The target was a xylose isomerase-like TIM barrel domain-containing protein from unclassified Candidatus Epulonipiscium, possibly a single domain of it: MVFHVCNSNPIESLTYKFDYTNLEVINYTLDLVNNVFKGYGPSLLFENLWWPGLTFLNKVEAKYLLDKTEYSNKGFVLDISHLILTNKNISTEHAAYKYIMDVVNKLDMLKKSIKVVHLNKTLPKYYFEQDWNYKLERYLRQENHQRKVEFLKEHIKKMDPHLPFEGCYAKKIIDLVEPEFCVYETSPNSINQFNFYVKIQNEALRS

The starting design was a 74-residue minibinder: MPIRNSQPPDFFDPLADSPSPDRFFFIGANVESDDDSPEGQAFAREIQRAFREIRRAGVTDPAEVVSALAERLQ

Modelled complex:
Amino acid sequence: MVFHVCNSNPIESLTYKFDYTNLEVINYTLDLVNNVFKGYGPSLLFENLWWPGLTFLNKVEAKYLLDKTEYSNKGFVLDISHLILTNKNISTEHAAYKYIMDVVNKLDMLKKSIKVVHLNKTLPKYYFEQDWNYKLERYLRQENHQRKVEFLKEHIKKMDPHLPFEGCYAKKIIDLVEPEFCVYETSPNSINQFNFYVKIQNEALRS
Amino acid sequence: MPIRNSQPPDFFDPLADSPSPDRFFFIGANVESDDDSPEGQAFAREIQRAFREIRRAGVTDPAEVVSALAERLQ
């Protein structure tokens, strides 16, 4: 079972000004999971995002979350796109790999608690260089609730498109983390695009 | 190493059910199951259903969400 450890809202996703800290989100997550997950059962895997919560940028916070979770069958998912999104200046697979390697190495022994990798690519620089005040203005001018929801879905899809890796760094990431499972969590628009993304990702992983 | 395929969560799709469109539900935006066991998948669906009901009720305070979820999942 995958649990996303984050908090955000529509306005915060456009302004990047958040009400909660990483630690506050982690403490609320602990209150929730320690009331819901009891004894032994299916795996509970915490997934990182780029909004306040679990980011893997702070080993102490990640270790605190894992250690204070009372449920025994626990671990992490590392989503590669979400980790890359913590650094808005990344524009290449090489720069993404170097960043991922630095973060994962700083986790030390906590790396062994990463059971699953969500292997997908986001290169955030282009979208984050755009005029975000203008995006916020456009959001606020949407006619109704349905138009606002559609705007936000497009905003997330552009921010976090979940593309396949195309080069040798896909295999290097897997070799670095050594997960039990790999998940292709790509965002295709059609069945044909899905099959194409799987083919690209399979080829990159075999490089 | 096993390879699986999944779709990424739609973090803002739940806003269609919320009375507060400018305020997203806090904590664990989605609960998904990568567990192949029927019991694990059933529990994940129960949690996701409870979160949807809490969002539809317009509950956004984290402490209220925790209490409401615990009550529904007794």

The binder's first strand paired with the target strand containing C182 and Y184. Binder residues 8–22 reached toward target W51 and the helix bearing H145 and K153, residues 27–34 ran along target V2–H4, and two binder helices lay against target Y28–F37. All structures and outcomes here were computed, not measured. Edits always refer to the binder, and the starting design served as the first lead.

## Mutant 1

M1W, R23M, G28M and G40M together were predicted to impair binding. At position 1, tryptophan kept target I174 and reached D175, but left P179, F181 and C182, perhaps because a rigid ring fitted less well than flexible methionine. Binder D22 also lost its salt bridge to target K148. The edits were dropped.

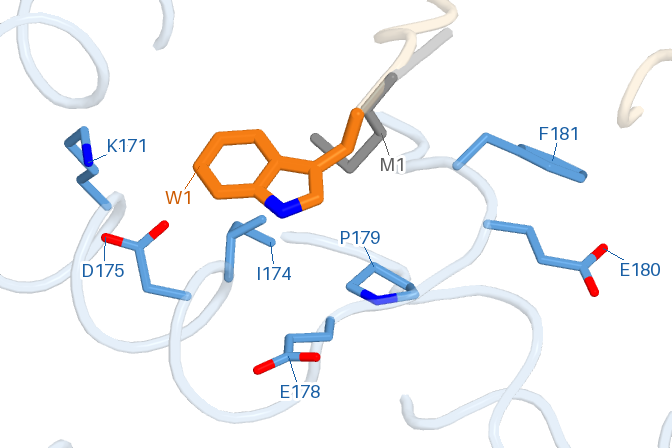
M1W near target I174, D175 and F181, with the old side chain gray, the new one orange and target residues blue. Throughout, dashed lines are the polar contacts of just the one model drawn; some don't hold up in repeat predictions, and the text doesn't count them.

## Mutant 2

With I3F, S6H, P21S and I27M, the modelled interface deteriorated sharply, and the edits were discarded. No reliable binding arrangement emerged. Binder I3 and S6 had engaged target Y184, P21 had touched H145, and I27 had rested on F3, Y28 and T29, so several regions were altered at once.

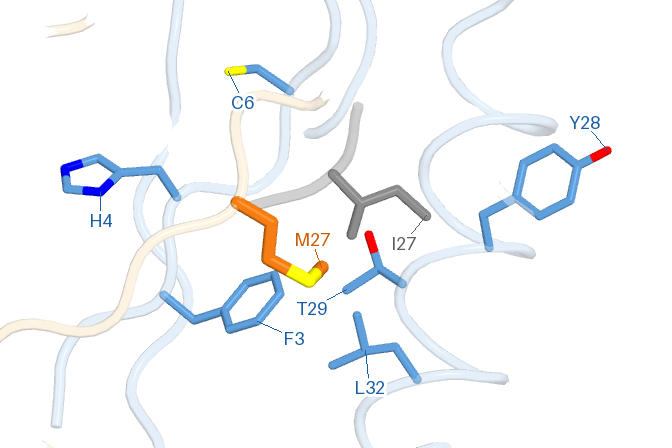
I27M near target F3, Y28 and T29, with the mutant overlaid on the earlier pose.

## Mutant 3

F12R with F26L was computed to be unfavorable and was not kept. Binder F12 had nestled among target N9, P10, S13, W51, L152 and I156, whereas arginine touched only K153. A charged side chain probably suited this largely nonpolar pocket poorly, although F26L, which merely grazed the target, may have contributed.

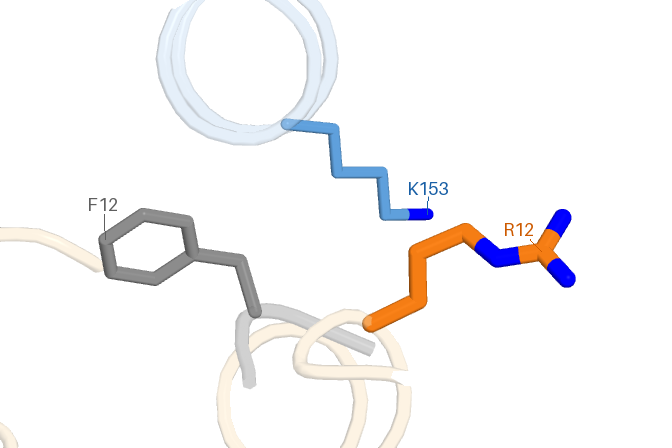
F12R beside target K153, with the old binder overlaid on the new pose.

## Mutant 4

D22M alone was predicted to destabilize the complex, leaving the current lead in place. The loop aspartate had hydrogen-bonded to target Y139 and formed a salt bridge with K148. Methionine could replace neither, and its new packing against target P10 and V149 apparently did not compensate.

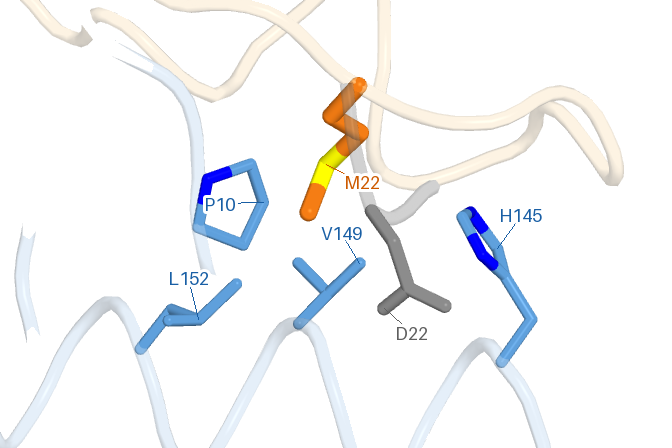
D22M near target P10 and V149, with the old binder overlaid on the new pose.

## Mutant 5

E32Y with D34E was predicted to improve binding, and this mutant became the current lead. Binder E32 had sat near target E185, where like charges would repel, and tyrosine offered that carboxylate a hydrogen bond instead. The longer E34 hydrogen-bonded to target H118 and touched V183, though it also approached E185. Either edit could have supplied the gain.

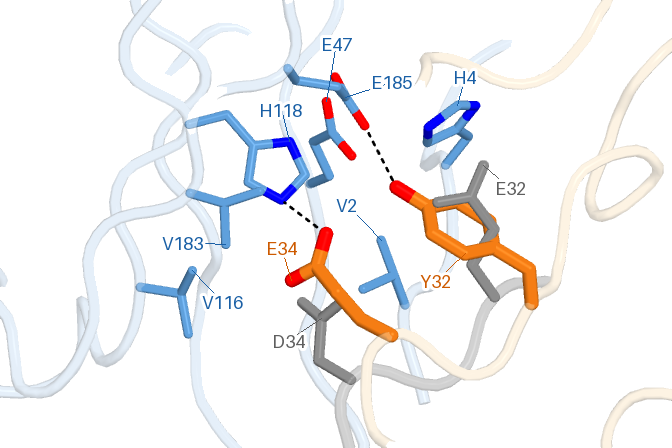
E32Y and D34E near target V2, H118, V183 and E185.

## Mutant 6

N5I was computed to be roughly neutral and was not adopted. Isoleucine in the binder's first strand kept asparagine's contacts with target Y184 and F194 and added V198. The nonpolar patch accepted it, but the extra packing brought no clear benefit.

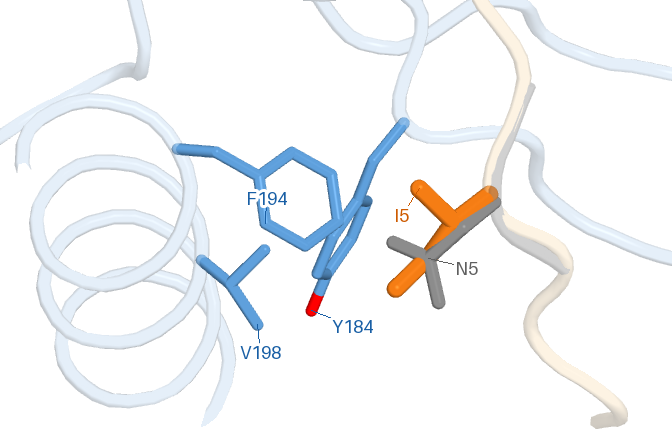
N5I beside target Y184, F194 and V198.

## Mutant 7

F12L, A16D, F25S and F43M left the modelled interface about as good as before, so the current lead stayed. Binder L12 lost target P10, S13 and W51, but binder F26 picked up P10 and W51. Binder D16 and S25 gained hydrogen bonds to target H145 and N7, respectively. Gains and losses may have cancelled.

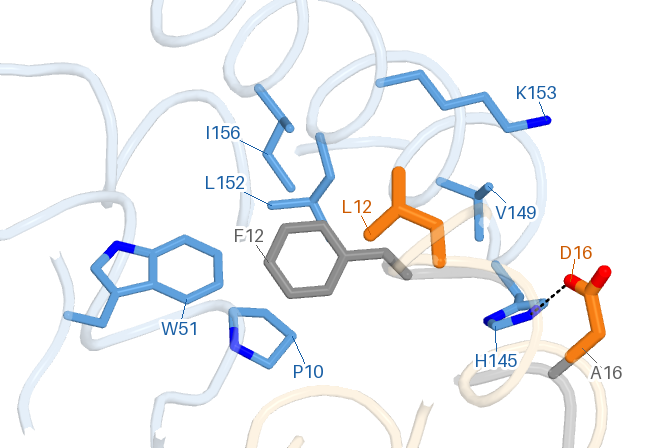
F12L and A16D near target P10, W51, H145 and L152.

## Mutant 8

D22G with Y32I was expected to hurt badly and was rejected. The mutant could not be placed on the target with confidence. Glycine removed the side chain that engaged target Y139 and K148, while isoleucine lacked a hydroxyl for target E185. Both losses plausibly mattered.

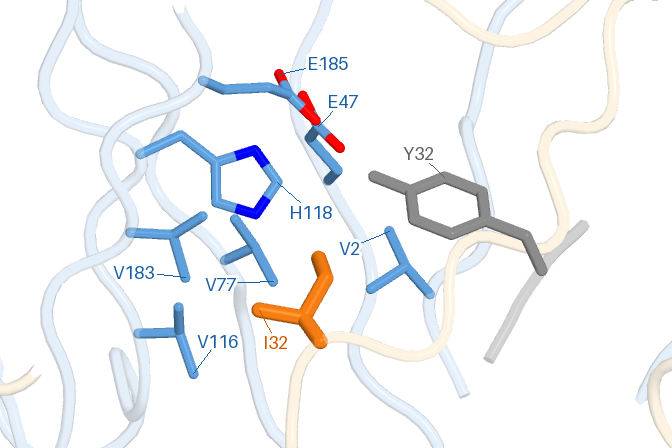
Y32I near target V2, H118 and E185, with the mutant overlaid on the earlier pose.

## Mutant 9

The combination of F11L, S18R, V66A and L73I was computed to be strongly unfavorable and was set aside. Binder L11 kept target W51 but lost L49, and the small A66 in the third helix kept L32 but lost Y28 and D31. Salt bridges to target K148 and K153 also disappeared. No single edit could be blamed.

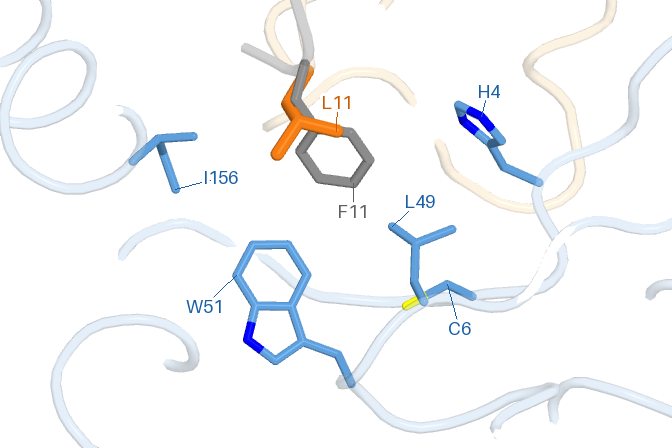
F11L near target L49 and W51.

## Mutant 10

G40S was predicted to stabilize the complex and joined the current lead. In the binder's second helix, glycine had only brushed target M1 and P42, whereas serine settled against P42. Binder F26 also gained target C6. A small side chain may have filled a gap, and serine generally supports a helix better than glycine.

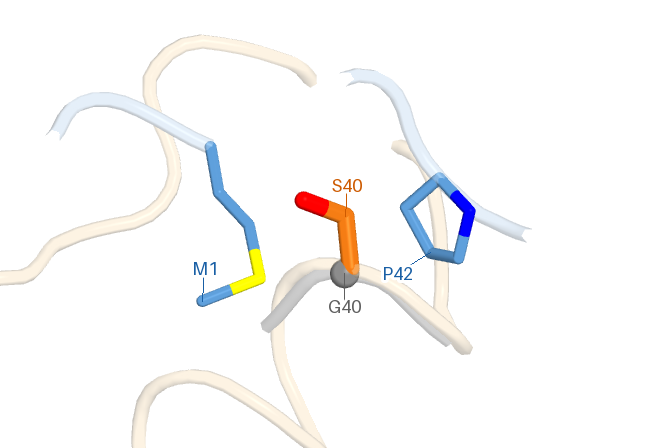
G40S beside target M1 and P42.

## Mutant 11

P21S with F51L was predicted to impair binding severely, and neither was retained. Binder P21 had rested on target H145 and binder F51 on L32, but neither replacement held a steady contact. Binder F12 also lost target N9, P10 and S13, possibly because removing proline loosened the loop.

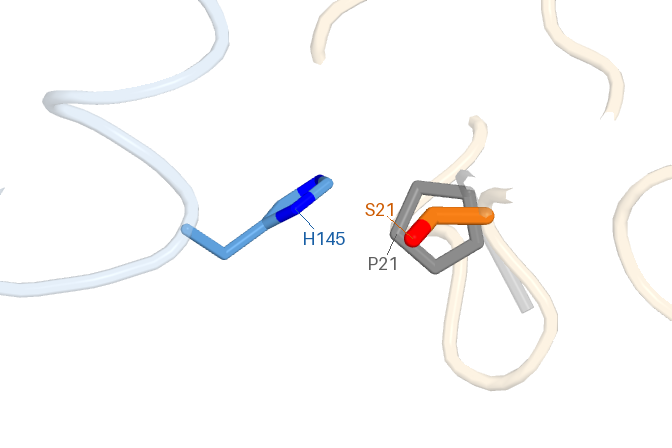
P21S near target H145.

## Mutant 12

F11W, E34R, A44R and L69Q were predicted to destabilize the complex greatly and were abandoned. Without a dependable model, the cause remained uncertain. Tryptophan may have crowded target L49 and W50, the arginines added bulk and charge near target H118 and M1, and glutamine put a polar group by target L32 and V36.

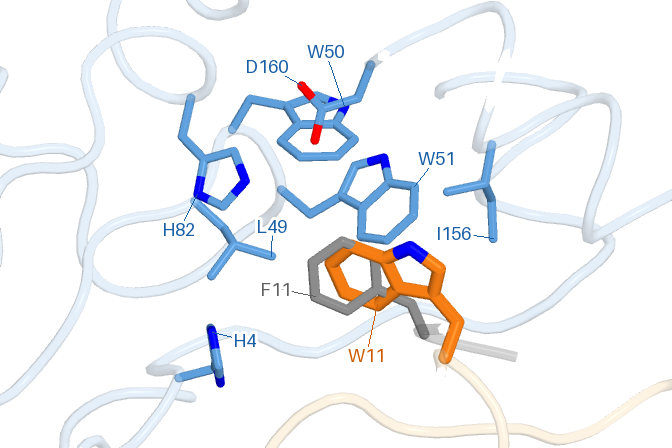
F11W near target H4, L49, W50 and W51.

## Mutant 13

The modelled interface deteriorated with I47V, so isoleucine stayed. This residue in the binder's second helix had packed against target V36 and F37, and valine, one carbon smaller, made no lasting contact. Binder F51 and L69 also lost contacts with the same target helix, suggesting that I47 helped seat this whole face.

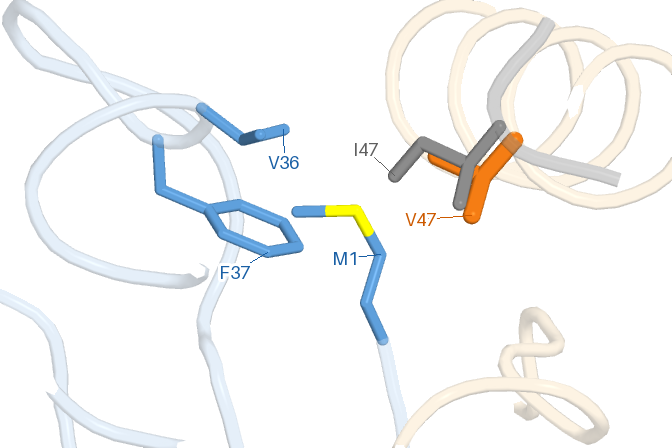
I47V near target V36 and F37.

## Mutant 14

S6K, F12T, N30M and P62F were expected to hurt and went no further. Binder K6 and M30 preserved their backbone hydrogen bonds, and F62 added target N7 and V25. Binder T12, however, touched only target L152 and K153. The poorly filled pocket was a likely, though unisolated, cause.

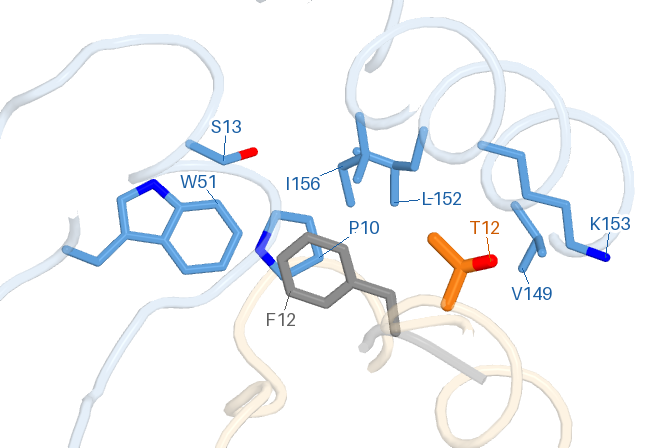
F12T near target P10, W51, L152 and K153.

## Mutant 15

D13S with F25I made little predicted difference to binding, and the current lead stood. Binder S13 replaced a salt bridge to target K153 with a hydrogen bond, while binder D10 took up a salt bridge to that lysine, perhaps compensating. Position 25 traded target N7 for S8 and N9.

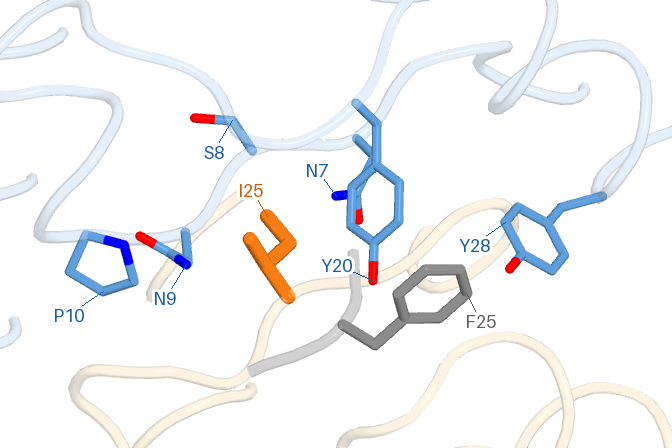
F25I near target N7, S8 and N9.

## Mutant 16

With P2K, N5I, F11L and S18A, the modelled interface improved, and all four entered the current lead. Unlike proline, binder K2 had a backbone NH, and it added a backbone hydrogen bond with target E180. Binder S6 gained one with target T186. Binder L11 exchanged target H4 for W51, while A18 barely met the target. Extended strand pairing was a plausible explanation, since N5I had been neutral alone and F11L had also appeared in an unfavorable mutant.

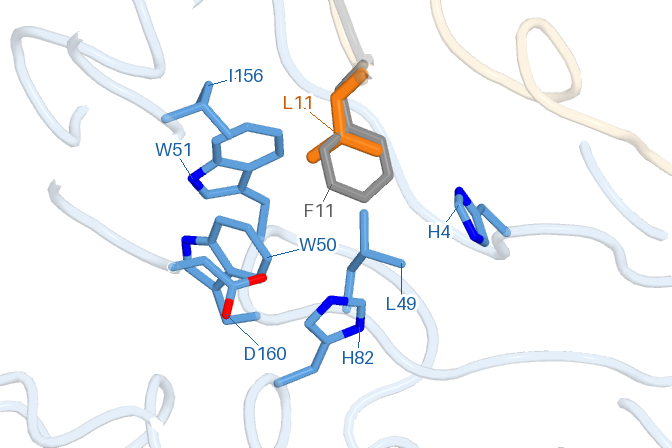
F11L near target H4, L49, W50 and W51.

## Mutant 17

F12L alone was computed to be unfavorable and was not carried forward. Leucine kept target L152 and I156 and touched K153, but lost N9, P10, S13 and W51. The aromatic ring seemed necessary to span the pocket, and the accompanying edits in mutant 7 may have masked its loss.

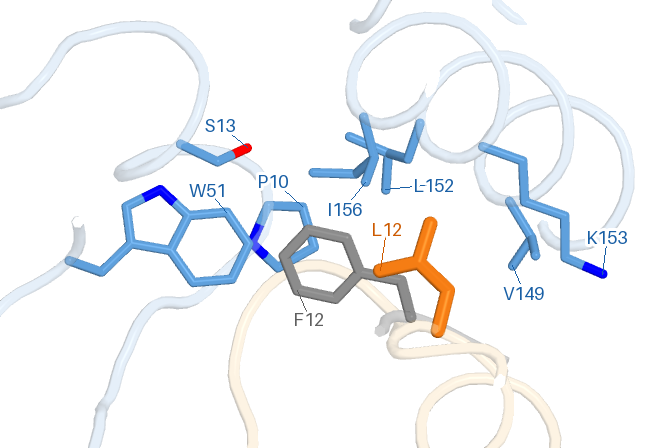
F12L near target P10, W51, L152 and I156.

## The resulting design

The best design was mutant 16, carrying P2K, N5I, F11L, S18A, E32Y, D34E and G40S: MKIRISQPPDLFDPLADAPSPDRFFFIGANVYSEDDSPESQAFAREIQRAFREIRRAGVTDPAEVVSALAERLQ

Its interface was modelled with confidence, and its predicted binding was far better than that of the starting design.

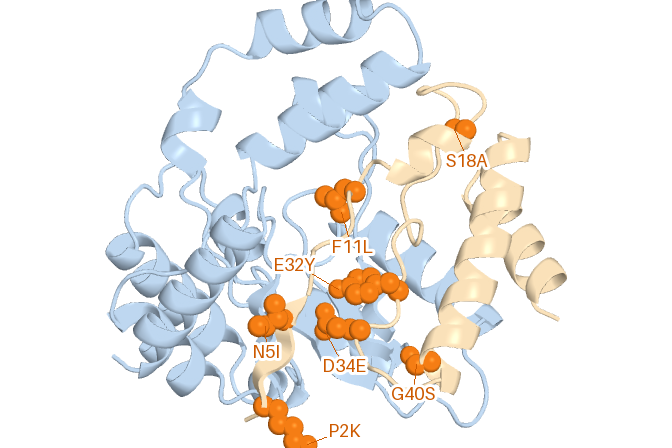
The final complex, with the target pale blue, the binder pale orange and side chains that differ from the start as orange spheres.

## What the target wants

The predictions favored a binder strand at positions 2–6 whose backbone paired with target E180–T186. They favored phenylalanine at binder position 12, spanning target P10, W51, L152 and I156, and isoleucine at 47 against target V36 and F37. Serine was preferred to glycine at 40, beside target P42. Tyrosine at 32 and glutamate at 34, tested as a pair, supplied hydrogen bonds to target E185 and H118. Aspartate was preferred to methionine at 22, although its contacts did not persist in the final model.

The predictions argued against shrinking binder F12 or I47. More tentatively, because the edits came in groups, they disfavored a charged or polar residue at 12, replacing P21, and trimming F51 or V66 where they faced the target helix around L32.